Nanobody design against the transcription attenuation protein MtrB

Target, MtrB from Paenibacillus: MENQTDYIVIKAKDQGVQVFGLTRGQDTRFHHIEKLDKNEVLIAQFTDHTSAVKVRGKAVILTKHGEIHTDTD

Starting nanobody: QWQLVESGGGLVQAGGSLRLSCTASGFTISNYSMGWYRQTAGNEREWVALISFDDGTPYADSVKGRFTISRDNAKNTVYLQMNSLKPEDTAVYYCTAFHPKDYLSRAVYWGQGTPVTVSS

In silico complex, binder last:
């Protein structure tokens, strides 16, 4: 069993991208908000207390399992 | 106190290769995710490559397959091997370090930059 902290890389495709860090569970709350410049990259790390991120705006999310693009469903 | 010093920039012909180095002082890079950005005059800085603290290496689409980021923790140095260079790669290249163990981590340490010019 491996106990490694996972992370994702979020790249803004355009200006105005916002990344919100959330504590999951019954007490879901904003923990941290970052606004990215176009082509800027942000690293999001998941911890025992930090279980989710929300991305608003056009971005690509790079994970070990593949890429997620936020600008189409 | 904290410093990143880039080197290895210069003039190179299209199709050529160049290796950038970035040596850190005042902190140990093994605890940090490290990266490279580049900037042309009058434009926003553009992320190029990242090497995570666990050695994952994502790249911008414009450089995938041509650039390779690596590091040597014993020398406290990050490298960017740039192959198959194009005139559009002309920029000032900045070495960066991302804040360690932050929940959301942005580049916080920046070098002074090393200019790269790719001639046609």
């Amino acid at each position: 069993m491996e106990n490694q902290t996972d992370y994702i890389v979020i790249k803004a495709k355009d200006q105005g991208v916002q990344v919100f860090g959330l504590t999951r569970g019954q007490d879901t709350r904003f923990h941290h908000i970052e606004k990215l410049d176009k082509n800027e990259v942000l690293i999001a790390q998941f911890t025992d207390h930090t279980s989710a991120v929300k991305v608003r705006g056009k971005a690509v999310i790079l994970t070990k399992h593949g890429e997620i693009h936020t600008d189409t469903d | 106190q904290w410093q990143l010093v880039e080197s290895g920039g210069g003039l190179v012909q299209a199709g050529g290769s160049l290796r950038l180095s970035c040596t850190a002082s005042g902190f140990t890079i093994s605890n940090y995710s490290m990266g490279w950005y580049r900037q042309t005059a009058g434009n926003e800085r553009e992320w190029v490559a990242l090497i995570s603290f666990d050695d994952g290496t994502p790249y911008a689409d414009s450089v995938k397959g041509r650039f390779t980021i690596s590091r040597d923790n014993a020398k406290n140095t990050v490298y960017l091997q740039m192959n198959s260079l194009k005139p559009e790669d002309t920029a000032v290249y900045y070495c960066t370090a991302f804040h360690p163990k932050d929940y959301l981590s942005r580049a916080v340490y920046w070098g002074q930059g090393t200019p790269v010019t790719v001639s046609s």

Residues are numbered sequentially along each chain, not by an antibody scheme. All structures and binding outcomes were computed, and none was measured.

The site lay mostly on the target's β-strands, with hydrophobic V41, L42, I43 and A44 at its centre. The binder's CDR3 paired with this strand through backbone hydrogen bonds, from Y103 to target Q45 and from S105 to target I43. Binder L104 lay among target V19, H32, E34, L42 and A44, while binder R106 formed salt bridges with target E34 and E40. CDR2 met target Y7, I43 and Q45, and the framework contributed too, with W47 against target V41 and L62. Each candidate was made from the best design so far, called the baseline, and compared with it.

1. Y103S+L104F scored far above the starting design and became the baseline. In CDR3, S103 gave up the tyrosine's contacts with target G21, H31 and H32, but kept the backbone bond to Q45 and added hydrogen bonds to T47 and T50. F104 retained the leucine's neighbours and also reached target F20 and G21. A small hydroxyl plausibly suited the threonines while the ring filled the pocket more fully, though neither change was tested alone.

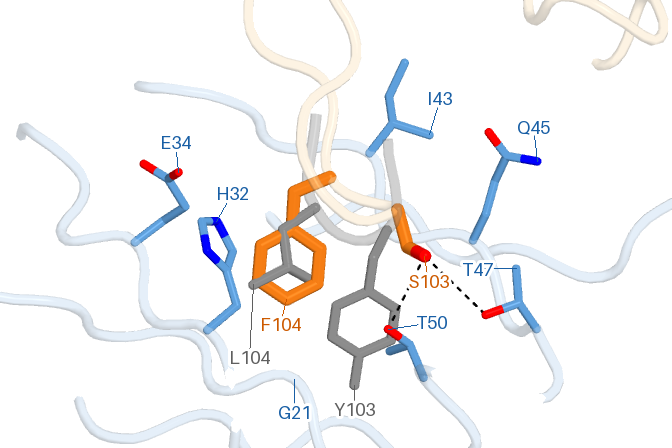
Y103S+L104F near target G21, H32, T47 and T50, with old side chains gray, new ones orange and target residues blue. The close-ups each come from a single predicted structure, whose polar contacts are dashed; the text counts only contacts that most of the models share.

2. F53W+D55S+D102S was predicted to weaken binding and was dropped. In CDR2, W53 still met target Q45 but exchanged T5 for I43. Binder position 55 had no lasting contact in either form, and CDR3 position 102 lost its contact with target H32. Either the bulkier ring or the removal of the aspartates could have been responsible.

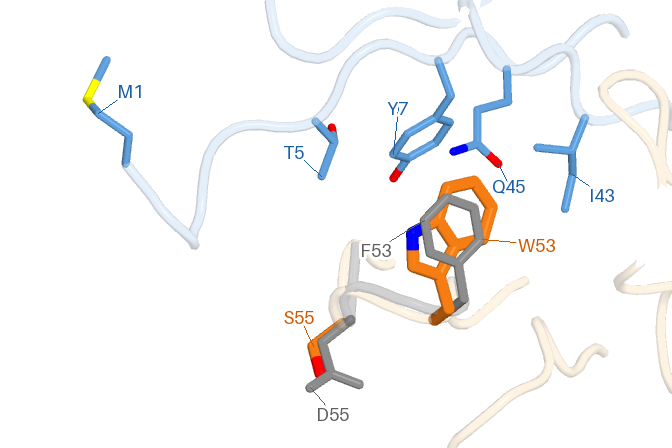
F53W and D55S, shown with target T5, Y7, I43 and Q45.

3. S33Y+R106H scored level with the baseline, which was retained. In CDR1, S33 had only grazed target I43, whereas Y33 lay against Y7 and I43 and hydrogen-bonded to Q45. H106 replaced the arginine's salt bridges to target E34 and E40 with hydrogen bonds and lost the bond to the K35 backbone. A gain in one loop may have offset a loss in the other.

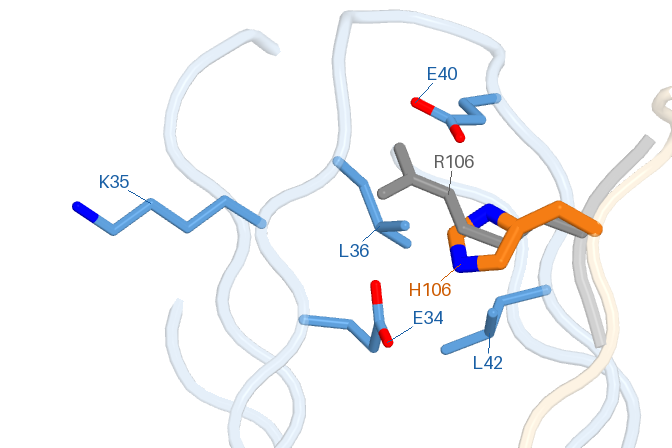
R106H beside target E34, K35, E40 and L42.

4. L50F+F98L left predicted binding about the same and was not kept. In CDR2, F50 added target V41 to the leucine's contacts with V9 and I43, while the smaller L98 in CDR3 nearly lost touch with I43. This hydrophobic patch seemed to tolerate some redistribution of nonpolar bulk.

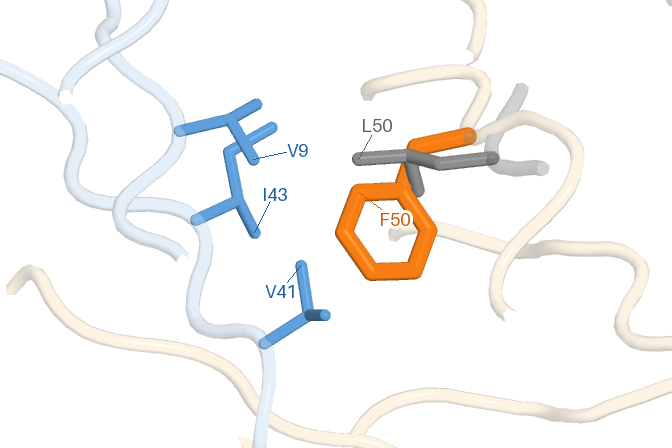
L50F beside target V9, V41 and I43.

5. S33Y+F98H was a poorer predicted binder and was discarded. Y33 made the same contacts as in candidate 3, and H98 still rested on target I43, but binder F53 lost target T5 and Q45. A more polar ring at 98 may have suited the hydrophobic surface less well, although its effect was not isolated.

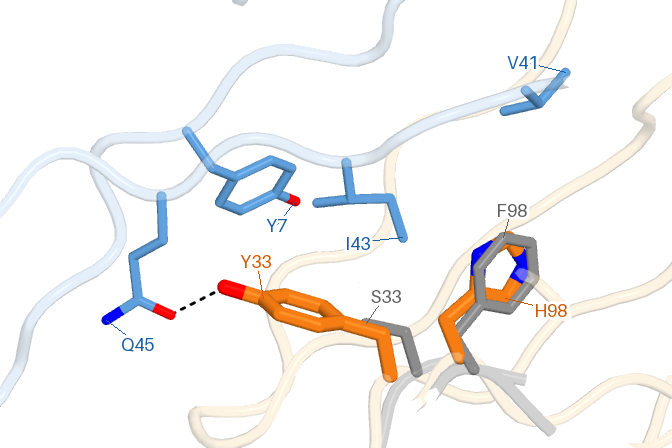
S33Y+F98H with target Y7, V41, I43 and Q45.

6. P58F+K101R was expected to enhance affinity, and both changes were carried forward. In CDR2, the proline had scarcely reached target V9 and L62, whereas F58 covered both, along with Y7 and T63. In CDR3, R101 stayed against target H32 and gained a salt bridge with E34. Binder F53 and D54 also picked up contacts with target Y7. Greater nonpolar burial and the new charge pair could each have helped.

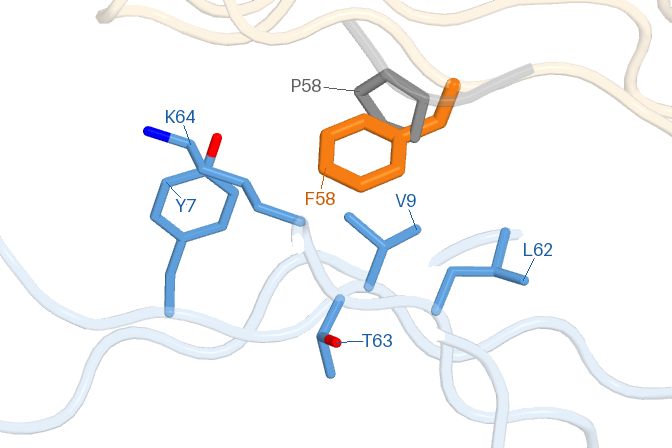
P58F among target Y7, V9, L62 and T63.

7. S33N+L50F+R106N scored far below the baseline and was rejected. No reliable bound arrangement emerged, so the new contacts could not be read. Asparagine at 106 could not form the arginine's salt bridges with target E34 and E40, and N33 placed an amide near hydrophobic target I43. L50F had been tolerated in candidate 4, and the cost here may have depended on the combination.

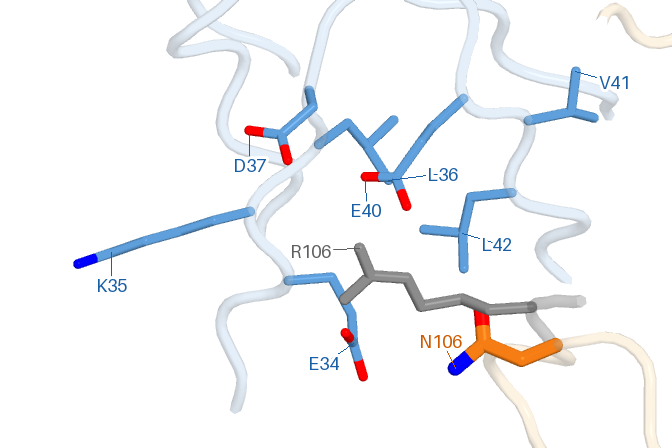
R106N shown with target E34, K35, E40 and L42.

8. F98Y+D102G made little difference to expected affinity, so the baseline stood. Y98 remained on target I43 but no longer met V41, and G102 lost the aspartate's contact with target H32. Neither lost contact appeared essential, which also made the loss of H32 an unconvincing sole explanation for candidate 2.

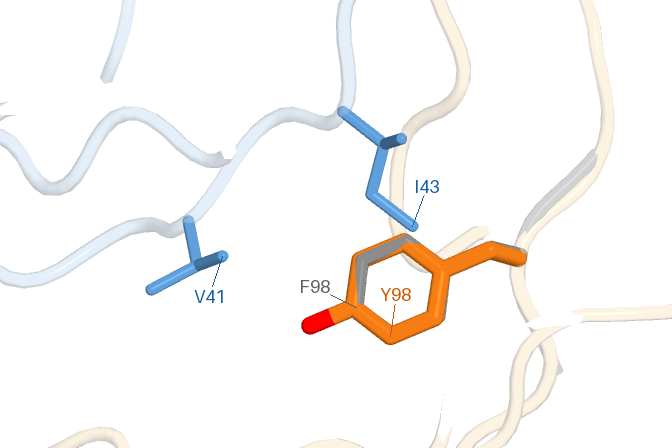
F98Y next to target V41 and I43.

9. S52T+D102G was a comparable predicted binder and was not adopted. In CDR2, threonine preserved both the serine's hydrogen bond and its packing with target Y7, as might be expected of another small hydroxyl side chain. G102 again gave up target H32 without an evident penalty.

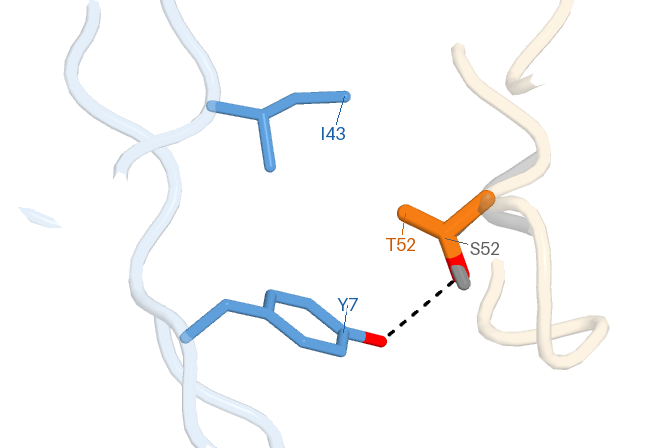
S52T next to target Y7 and I43.

10. S52E+G56Q+R106Q was predicted to weaken binding greatly and was dropped. The binder could not be placed on the target with confidence. In the baseline, S52 had bonded to target Y7, G56 had just brushed it, and R106 had paired with target E34 and E40. A long, charged residue at 52 may have fitted poorly, perhaps compounded by the loss of positive charge at 106.

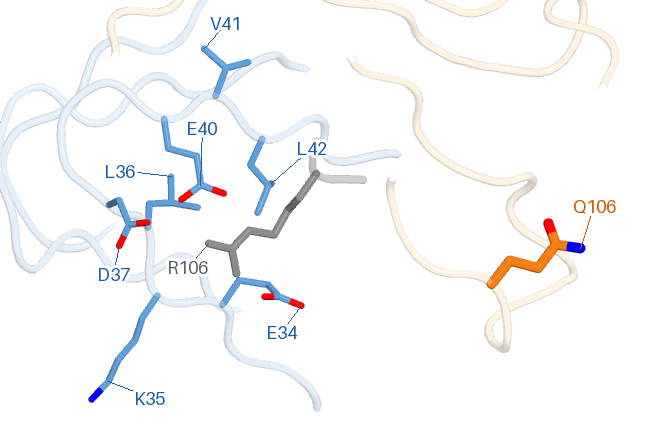
R106Q, with the variant laid onto the baseline's pose, near target E34, K35, E40 and L42.

11. L50Y+S52K was a much poorer predicted binder and was set aside. Y50 kept target I43 but traded V9 for Y7. K52 still lay against target Y7, though its hydrogen bond now went to Q45, and binder F53 lost its contact with Y7. Larger polar groups may have crowded CDR2 and been costly to bury over a largely hydrophobic surface.

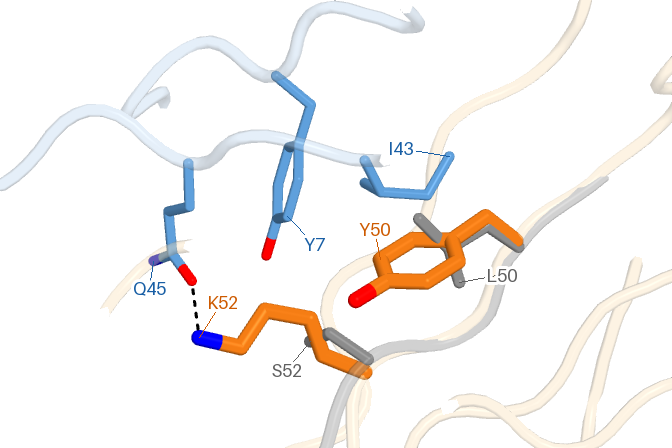
L50Y+S52K near target Y7, I43 and Q45, with the old binder laid onto the new pose.

12. F58L+D102P was expected to reduce affinity sharply and was not kept. L58 retained target Y7, V9 and L62 but lost T63, and binder F53 and D54 lost their contacts with Y7. P102 left target H32 and only skimmed Q45 and T47. Since glycine had been tolerated at 102, the likelier causes were the missing ring at 58 or proline's constraint on the backbone just before the paired segment of CDR3.

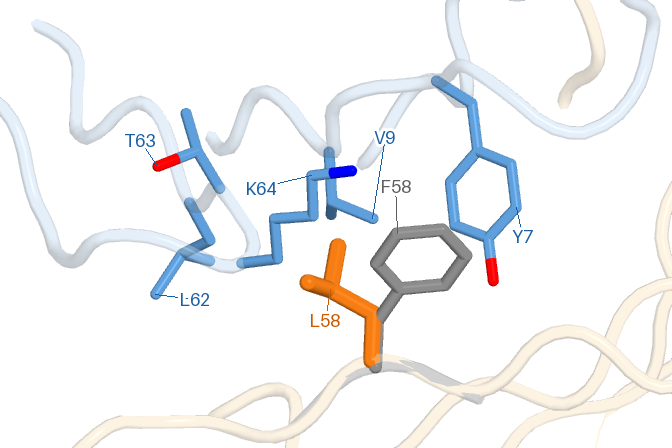
F58L near target Y7, V9, L62 and T63, with the old binder laid onto the new pose.

13. S33A+S52V+F53P was predicted to strengthen binding and became the baseline. A33, like the serine, hardly reached target I43. V52 gave up the hydrogen bond to target Y7 but nestled against both Y7 and I43, while P53 kept Y7 and lost T5 and Q45. Compact nonpolar residues seemed to suit this patch, and proline may have steadied CDR2, but the three contributions could not be separated.

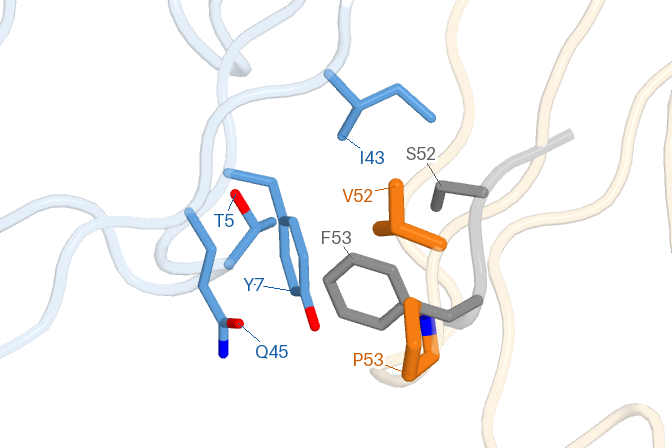
S52V and F53P with target T5, Y7, I43 and Q45.

14. S103Y+R106D scored far below the baseline and was discarded. The restored tyrosine kept the backbone bond to target Q45 and met H31 and H32, but lost the serine's hydrogen bond and packing with T50. D106 lost both salt bridges and put a negative charge close to target E34. Charge repulsion and a poorer fit at 103 probably both counted.

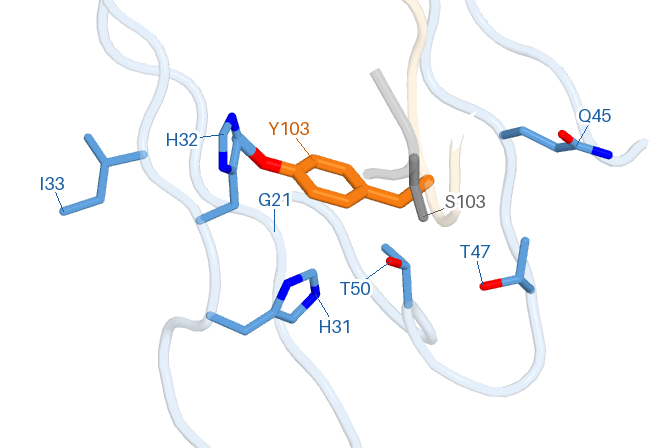
S103Y among target H31, H32, Q45 and T50.

15. L50V+G56Y+R106N scored about the same as the baseline, which stayed in place. V50 held target I43 but lost V9, and Y56 gained a contact with target K64. N106 made only glancing contacts with target E34, V41 and L42. The salt bridges from 106 were therefore dispensable in this setting, perhaps because Y56 compensated, and R106N alone could not safely be blamed for candidate 7.

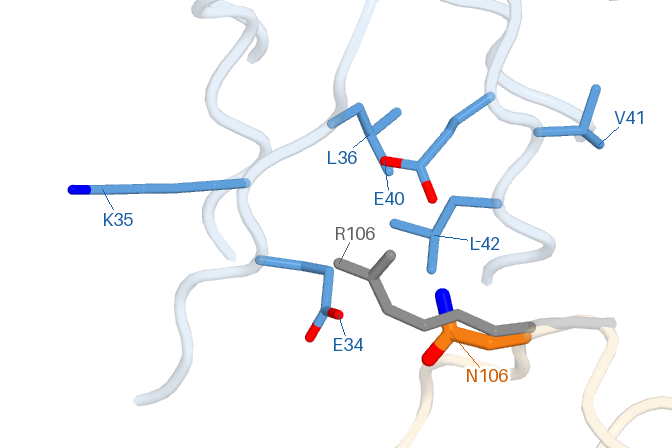
R106N beside target E34, E40, V41 and L42.

16. G56S+S103F was expected to reduce affinity and was dropped. S56 made no persistent contact with the target. F103 kept the backbone bond to target Q45 and lay against H32 and T50, but had no hydroxyl to bond with T50. Together with candidates 1 and 14, this suggested a preference for serine over an aromatic ring at 103, although each comparison included another change.

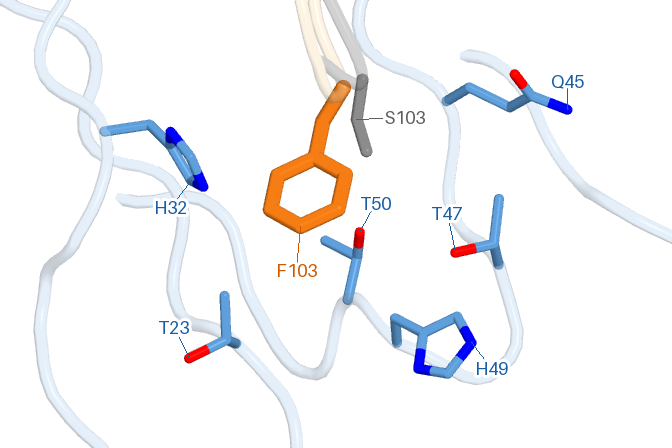
S103F among target H32, Q45, T47 and T50.

The best design was candidate 13, which scored far above the start and had a confidently predicted interface. It carried S33A+S52V+F53P+P58F+K101R+Y103S+L104F.

Final nanobody: QWQLVESGGGLVQAGGSLRLSCTASGFTISNYAMGWYRQTAGNEREWVALIVPDDGTFYADSVKGRFTISRDNAKNTVYLQMNSLKPEDTAVYYCTAFHPRDSFSRAVYWGQGTPVTVSS

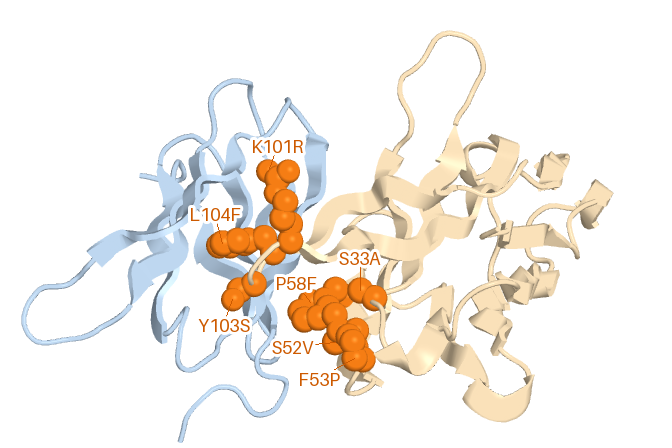
The final complex, with the target pale blue, the binder pale orange and side chains that differ from the start as orange spheres.

Overall, the predictions favored a CDR3 whose backbone at 103 and 105 paired with target Q45 and I43. Its preferred side chains were a small hydroxyl at 103 for target T50 and an aromatic ring at 104 for the pocket around target V19, L42 and A44. Arginines at 101 and 106 complemented the acidic patch of target E34 and E40, although neutral residues at 106 were sometimes tolerated. Across the neighbouring surface, the predictions favored nonpolar residues at binder 50 and 98 over target I43, compact ones at 52 and 53 against target Y7, and phenylalanine at 58 over target V9 and L62, supported by the unchanged framework W47.

Because changes always came in groups, the features to avoid were also inferences. The predictions disfavored combinations containing long charged residues at binder 52, a smaller side chain than phenylalanine at 58, proline at 102, an aromatic ring at 103, or a negative charge at 106 facing target E34.